User: The target is a nitroreductase from Actinoplanes.

Target sequence: MTPLEQAARAAQNAPSIFNCQPWSWRITGTSMELFADFERRIDNVDSDGRLLLLGCGTALHHARTYLAAAGWAVTVERLPDPARPELLARLHLGKPVPPDPEAVRMAGAIARRRAQRRGIGNRPVTEFELTKLRRFAESEGAGLHTVRTDEQGAVSVVLFGRGARPGDLLRAGESLSALLLLAAADGLSATSLSDAAEVAWPRQLISDSGVPYLIVRLGYPAGREPAPATPHHDLRDLITLTK

Starting minibinder: SKKETKMIVKYFLIIGQDYTPEELKEIIREALPAVTEEEVDELVDLIVRFQETKDYKEKRELLQQLLDLVEKILKRE

Co-folded model of the target and the binder:
């Protein structure tokens, strides 16, 4: 299996809103192209395709992370053809390079992230960890604000960025993947993801003008195989309706 | 409202990727206080089937059934 085929396989583990995997890959020689599959958009809840594009961005970042971990230089053209808006990215495989150590850690977390579905323990998420997650998300183009720490020690963060154009949303999806994979590599679980665009935010928490994309609830698992009687998602903290 | 209904269904579909049917039941009971146990079972079945199918026509049909059922439950509150 070629490096690009392995990257596409790694990207199949990427999270997608509604588990639709709304992307496909075309591999030609040393290049691979990421396509949005707009037929997989769930019209009733994603009428503008924003959630679809966020998902595609996570697939792109998973593929990039695999290739960096496998020791390949890669260049990426995002939205390379204005006449073909479904072509989201073109990756070009370059020369062998030393594997990126952080990419190796994150790539090792790809399968582990999907398997982590445990309740949250009482171990608090530290400011050091949050700073690291924020810097990693920012390196991919989107910012991260901490919006809440609950009594169980879980932290809700909001991913935000410059706008809602397709390129912005693609980069936001890459930032989401960076956040999730680094969190998993550091032993955190993402216990929920919510559409931040439908929540009334206190604007003081997002002090600069920015587009909120998603809310992510992060926390350390209760143990290897915890048996919490009921996973408690604080739905009222994640669902605030504007009237 | 239809906006509230969509938010709750989105939440269920997102967490349904990562939680067992039994865990989903408790989440549903907490999110929808007026839900009956028959409706809990129906919601879990719809969520699980939504995650399992690769047929987008079926996904849309299951989503609509989820939306209708959650809206019905919310109107009882």
């Amino acid at each position: 299996m070629t490096p690009l085929e392995q990257a596409a396989r790694a990207a199949q583990n990427a999270p997608s809103i509604f588990n639709c995997q709304p992307w496909s890959w075309r591999i030609t020689g040393t290049s691979m192209e990421l396509f949005a599959d707009f037929e997989r958009r769930i019209d009733n809840v994603d009428s503008d395709g924003r959630l679809l594009l966020l998902g595609c961005g996570t697939a792109l970042h998973h593929a990039r992370t695999y290739l960096a971990a496998a020791g390949w230089a890669v260049t990426v053209e995002r939205l390379p053809d204005p006449a073909r808006p479904e072509l989201l990215a073109r990756l070009h495989l370059g020369k062998p390079v030393p594997p990126d150590p952080e990419a190796v850690r994150m790539a090792g977390a790809i399968a582990r992230r999907r398997a982590q579905r445990r309740g949250i323990g009482n171990r608090p998420v530290t400011e050091f960890e949050l700073t690291k997650l924020r810097r990693f998300a920012e390196s991919e183009g989107a910012g991260l604000h901490t919006v809440r720490t609950d009594e169980q020690g879980a932290v809700s963060v909001v991913l935000f960025g410059r706008g809602a154009r397709p390129g912005d949303l693609l980069r936001a999806g890459e930032s989401l993947s960076a956040l999730l994979l680094l969190a998993a590599a550091d032993g955190l679980s993402a216990t929920s993801l919510s559409d931040a665009a439908e929540v009334a935010w206190p604007r003081q928490l997002i002090s600069d003008s920015g587009v909120p994309y998603l809310i992510v609830r992060l926390g350390y698992p209760a143990g290897r195989e915890p048996a919490p009687a009921t996973p408690h998602h604080d739905l009222r903290d994640l669902i605030t309706l504007t009237k | 409202s239809k906006k509230e209904t969509k938010m709750i269904v989105k939440y269920f579909l997102i967490i349904g990727q990562d939680y067992t049917p039994e865990e989903l039941k408790e989440i549903i009971r907490e999110a929808l206080p007026a839900v009956t146990e028959e409706e809990v079972d129906e919601l879990v079945d719809l969520i699980v089937r939504f995650q399992e199918t690769k047929d987008y026509k079926e996904k849309r049909e299951l989503l609509q059934q989820l939306l209708d059922l959650v809206e019905k439950i919310l109107k009882r509150e």

Advisor: All structures and binding effects here are computed estimates, untested by experiment.

User: What does the first trial, p.Glu30Ser/p.Arg60Lys, do to the binder?

Advisor: Computed binding stays about level, so the start remains the best design so far. It has no reliable pose to compare against. In the variant, Lys60 in helix 4 forms a salt bridge with target Asp43, while Ser30 in helix 2 finds no lasting partner.

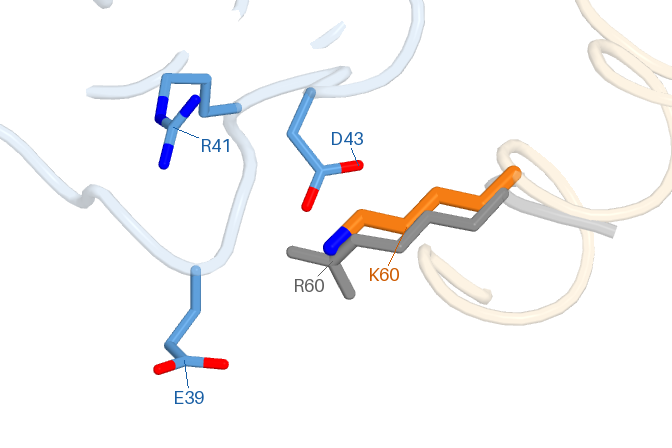
The p.Arg60Lys edit, old side chain gray and new orange, with target Glu39, Arg41 and Asp43 in blue. Here and below, any dashes link polar atoms that lie close in one sampled model; the text goes by what most predictions agree on, which may be fewer bonds.

User: And p.Lys54Gln/p.Leu67Ile?

Advisor: Predicted binding is essentially unchanged, and neither edit is kept. Gln54, in a loop, makes no consistent target contact, and Ile67 in helix 4 only grazes target Asn44.

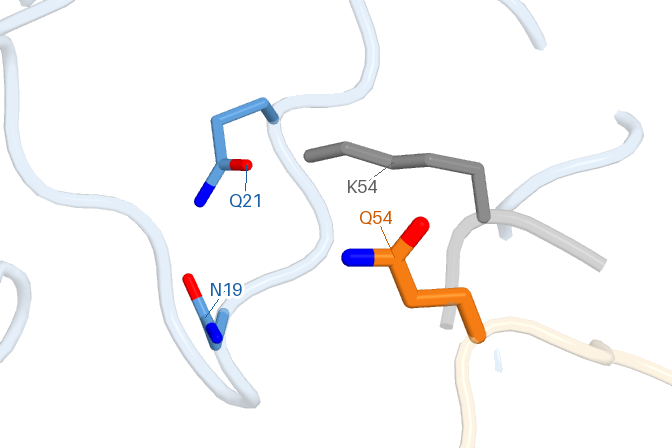
The p.Lys54Gln edit with target Asn19 and Gln21.

User: What about p.Tyr19Asn/p.Tyr56Lys?

Advisor: This is a poorer predicted binder and is dropped. Aromatic rings give way to polar side chains in a loop and helix 4, but neither design docks convincingly, so contacts cannot explain the decline.

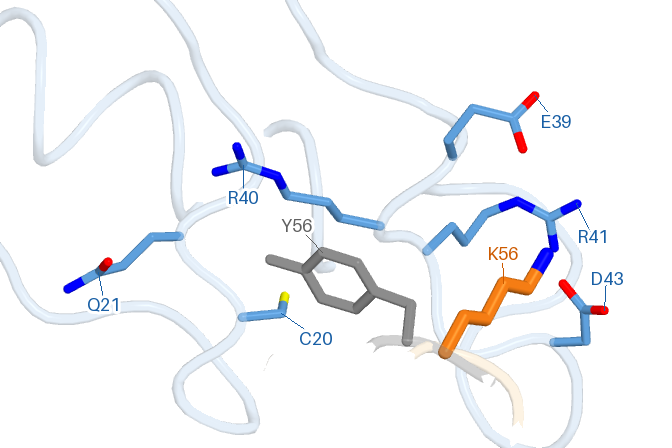
The p.Tyr56Lys edit with target Cys20, Arg40 and Asp43.

User: How does p.Tyr56Ile fare?

Advisor: Computed binding goes up, making this the best design so far. Where there was no dependable pose, Ile56 now rests against target Cys20, Arg40 and Ile42. A compact hydrophobic side chain probably suits this patch, since even arginine offers a nonpolar stem to pack against.

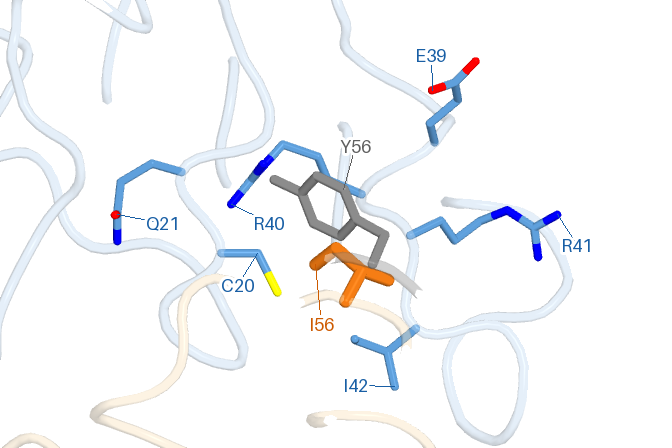
The p.Tyr56Ile edit with target Cys20, Arg40 and Ile42.

User: What happens with p.Gln17Asn/p.Arg60Tyr?

Advisor: The modelled interaction gets much weaker, and the pair is discarded. The binder's loop residue Gln17 and helix 4 residue Arg60 hydrogen-bond to the backbone of target Ser16 and Arg41, respectively, whereas the variant has no clear pose. Asparagine's shorter reach or the loss of arginine's charge could be responsible.

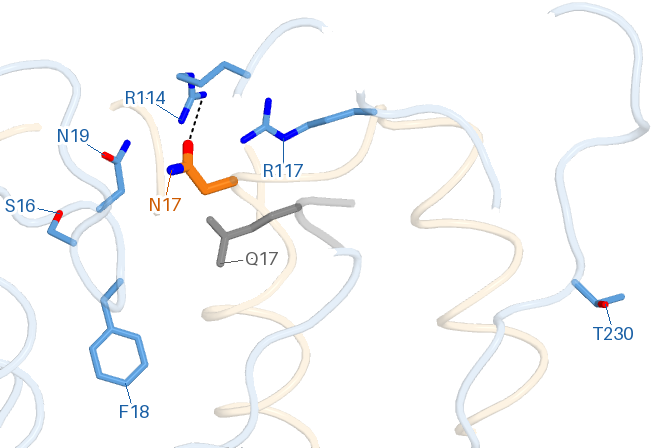
The p.Gln17Asn edit with target Ser16, Phe18 and Asn19.

User: And p.Ile14Met/p.Pro33Lys?

Advisor: The result is a better predicted binder, and both edits carry forward. In helix 1, Ile14 touches target Ser192 and Leu193, while Met14 spans Ile17, Phe18, Leu193, Ser194 and Asp195. Binder Lys10 also gains packing against target Asp195 and Glu198, though near the like-charged Arg50. Loop position 33 has no stable contact either way, so methionine's flexible reach is the likelier cause, but it is not tested alone.

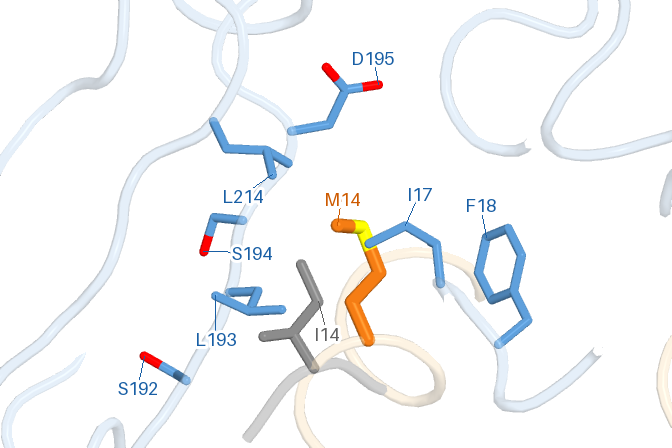
The p.Ile14Met edit with target Ile17, Phe18, Leu193 and Asp195.

User: What does p.Leu67Tyr do?

Advisor: Computed binding goes down, so leucine stays. Leu67 in helix 4 packs against target Asn44, but tyrosine only brushes Asn44 and Val45, and binder Arg60 loses a hydrogen bond to target Glu39's backbone. The ring may fit poorly against this loop.

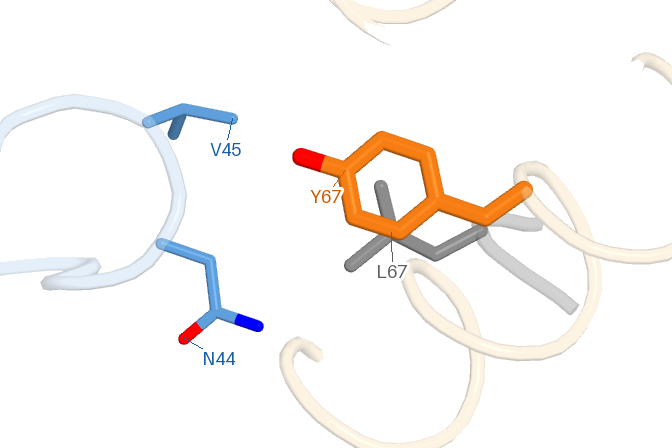
The p.Leu67Tyr edit with target Asn44 and Val45.

User: How about p.Tyr19Asp?

Advisor: The modelled interaction is about as strong, and the edit is not adopted. The loop's Tyr19 lies against target Pro231, whereas aspartate skims Thr191 and Ser192. The ring's packing seems dispensable in this pose.

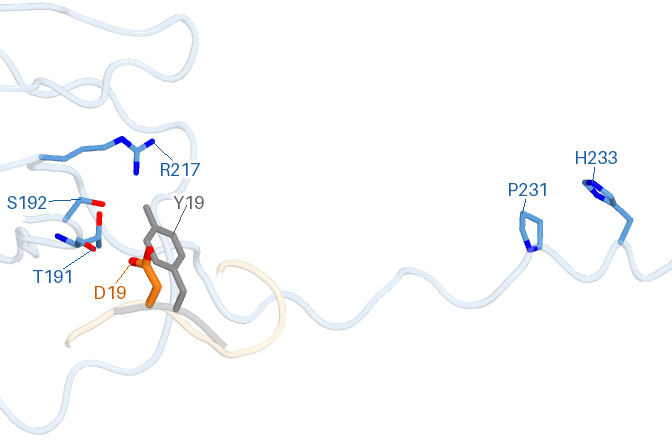
The p.Tyr19Asp edit with target Thr191, Ser192 and Pro231.

User: And p.Leu63Tyr/p.Leu67Met?

Advisor: Computed binding falls sharply, so both helix 4 leucines remain. Tyr63 meets target Asn44 and Val45 as leucine does, but Met67 loses the contact with Asn44. Binder Glu30 gains one with target His232. These changes do not fully explain so large a drop or single out either edit.

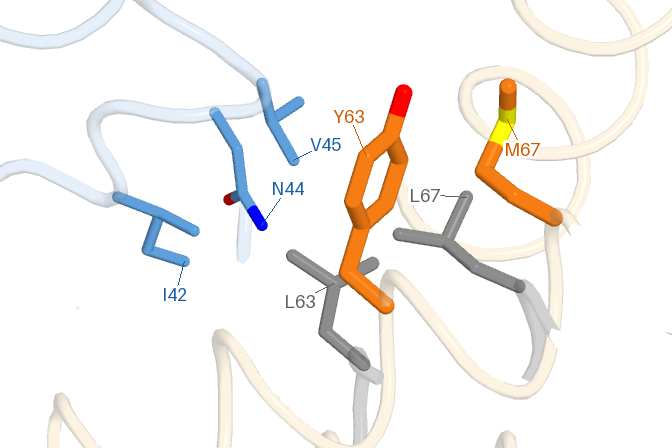
The p.Leu63Tyr/p.Leu67Met edits with target Ile42, Asn44 and Val45.

User: What comes of p.Ile15Asn/p.Tyr19Gln?

Advisor: The modelled interaction gets stronger, and this becomes the best design so far. Asn15 in helix 1 retains isoleucine's packing on target Ser192 and adds a hydrogen bond to Leu193's backbone. Loop position 19 trades target Pro231 for Arg118.

The pose shifts too. Binder Gln17 gains a hydrogen bond to target Ile17's backbone and packing on Asn19, and binder Asp18 forms a salt bridge with target Arg114. Meanwhile, binder Met14 leaves target Phe18, and binder Lys54 loses its backbone hydrogen bond to target Arg40. The new polar contacts plausibly outweigh the losses, though neither edit can take sole credit.

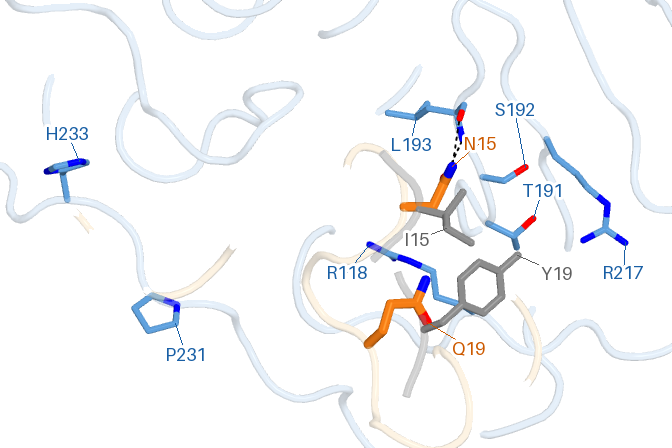
The p.Ile15Asn/p.Tyr19Gln edits with target Arg118, Ser192, Leu193 and Pro231.

User: And p.Met14Gln/p.Val35Ala?

Advisor: This makes a far poorer predicted binder and is set aside. Gln14 keeps most of methionine's helix 1 contacts and hydrogen-bonds to target Asp195's backbone, but binder Asp18 and Thr20 lose target Arg114 and Pro228. Loop position 35 has no persistent contact before or after. An amide may sit badly beside target Ile17 and Leu193, although alanine could also disturb the binder's fold.

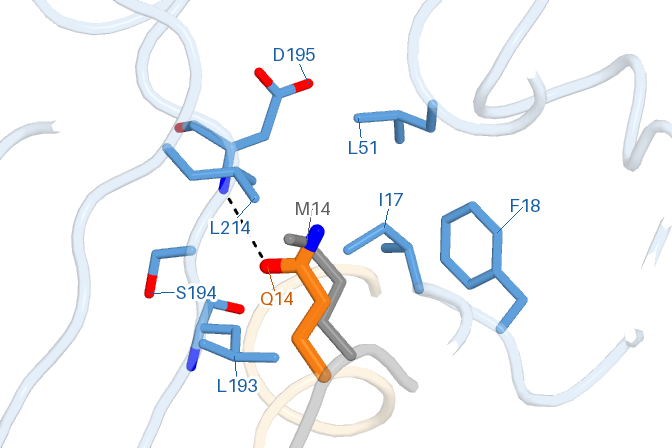
The p.Met14Gln edit with target Ile17, Leu193 and Asp195.

User: What about p.Gln19Asp/p.Val35Ala?

Advisor: Computed binding drops steeply, and neither loop edit is retained. Gln19's packing on target Arg118 gives way to an uncertain pose. Aspartate is tolerated in the earlier design, so any harm from it presumably depends on context, and Ala35 may contribute.

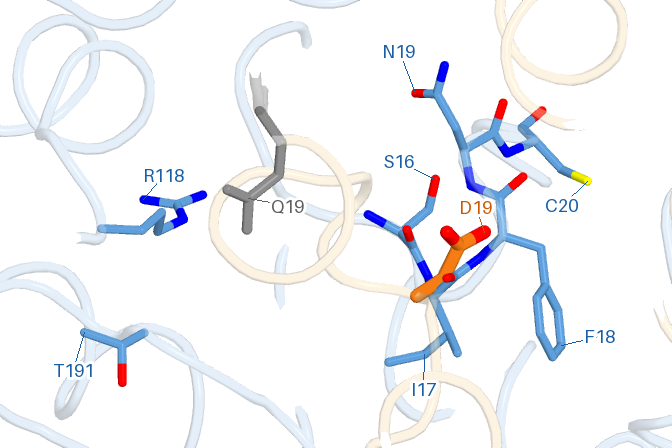
The p.Gln19Asp edit overlaid on the earlier pose, with target Arg118 and Thr191.

User: How does p.Glu23Trp fare?

Advisor: The modelled interaction becomes far weaker, so glutamate stays. Glu23 in helix 2 forms a salt bridge with target Arg117, while the tryptophan variant has no trustworthy pose. This lone edit suggests that the charge pairing matters, though the added bulk may also hurt.

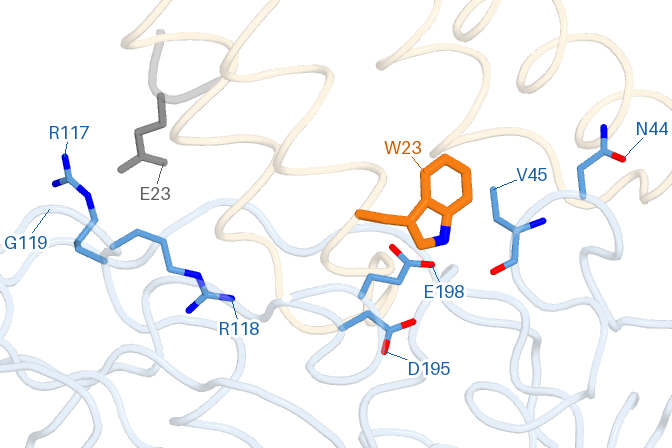
The p.Glu23Trp edit overlaid on the earlier pose, with target Arg117 and Arg118.

User: And p.Leu13Ala/p.Gln19Asp?

Advisor: It is a much poorer predicted binder and goes no further. Leu13 in helix 1 packs against target Phe18, and loop residue Gln19 against target Arg118, but the variant docks unreliably. Alanine probably covers the aromatic ring less well, yet its effect cannot be separated from aspartate's.

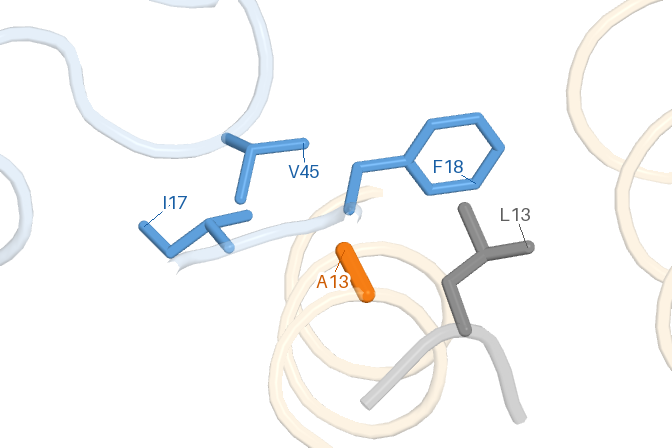
The p.Leu13Ala edit with target Ile17, Phe18 and Val45.

User: What does p.Gln19Asp/p.Glu22Ser do?

Advisor: Computed binding goes down a long way, and the best design so far stands. The pose moves, with loop position 19 leaving target Arg118 to hydrogen-bond with Ser156. Binder Met14 loses target Ile17 and Leu193, and binder Lys6 its hydrogen bond to target Asn44's backbone. Position 22 in helix 2 has no regular contact either way, which points toward Asp19, although it is never tried alone in this design.

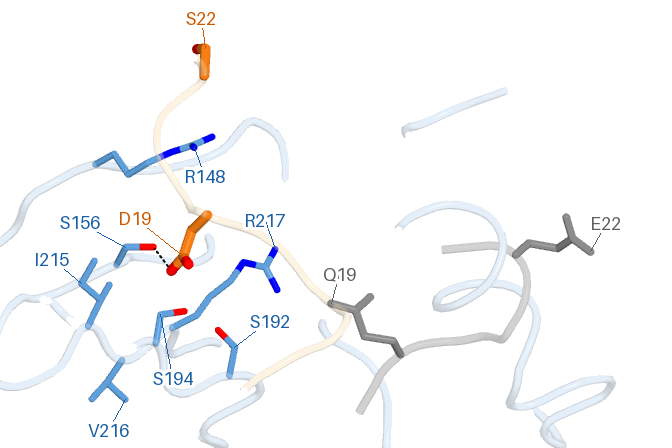
The p.Gln19Asp/p.Glu22Ser edits, with the old binder overlaid on the new pose, near target Ser156 and Ser192.

User: And p.Thr20Met/p.Arg60Thr?

Advisor: The modelled interaction weakens greatly, and both edits are dropped. Thr20, in a loop, sits against target Pro228, while Arg60 in helix 4 hydrogen-bonds to target Arg41's backbone and pairs with Asp43. The variant has no settled pose. Threonine lacks arginine's reach and charge, but the bulkier Met20 may share the blame.

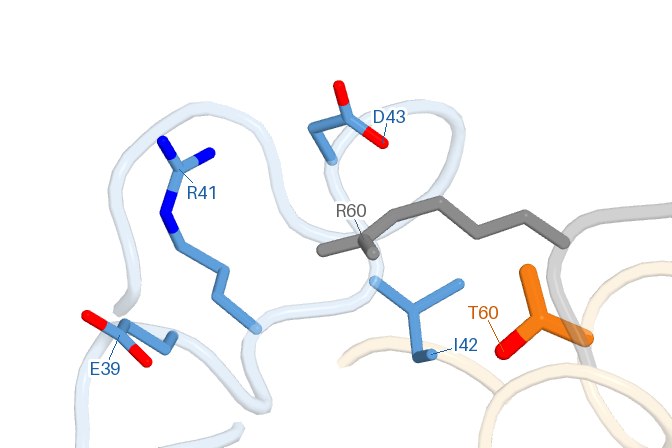
The p.Arg60Thr edit overlaid on the earlier pose, with target Arg41 and Asp43.

User: Which design is best overall?

Advisor: The one carrying p.Ile14Met/p.Ile15Asn/p.Tyr19Gln/p.Pro33Lys/p.Tyr56Ile is a far better predicted binder than the start, with a confidently modelled interface.

Final sequence: SKKETKMIVKYFLMNGQDQTPEELKEIIREALKAVTEEEVDELVDLIVRFQETKDIKEKRELLQQLLDLVEKILKRE

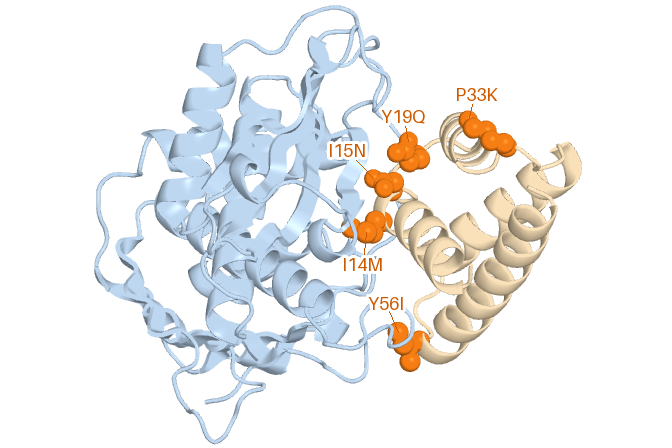
The final complex, target pale blue and binder pale orange, with side chains that differ from the start as orange spheres.

User: What does this target want from a binder?

Advisor: The predictions favor hydrophobic packing flanked by polar contacts. That means compact Ile56 against target Arg40 and Ile42, flexible Met14 against target Ile17 and Leu193, Leu13 on target Phe18, and Leu63 by target Asn44 and Val45. Binder Asn15 and Gln17 supply amides that bond to the target's backbone, while Gln19 rests on target Arg118.

They also favor complementary charges: acidic Asp18 and Glu23 facing target Arg114 and Arg117, basic Lys10 facing target Asp195 and Glu198, and Arg60 facing target Asp43.

The clearest edits to avoid are tryptophan at binder position 23 and tyrosine at 67. On evidence from paired edits only, the predictions also disfavor glutamine at 14, tyrosine or threonine at 60, and aspartate at 19 once Asn15 is present.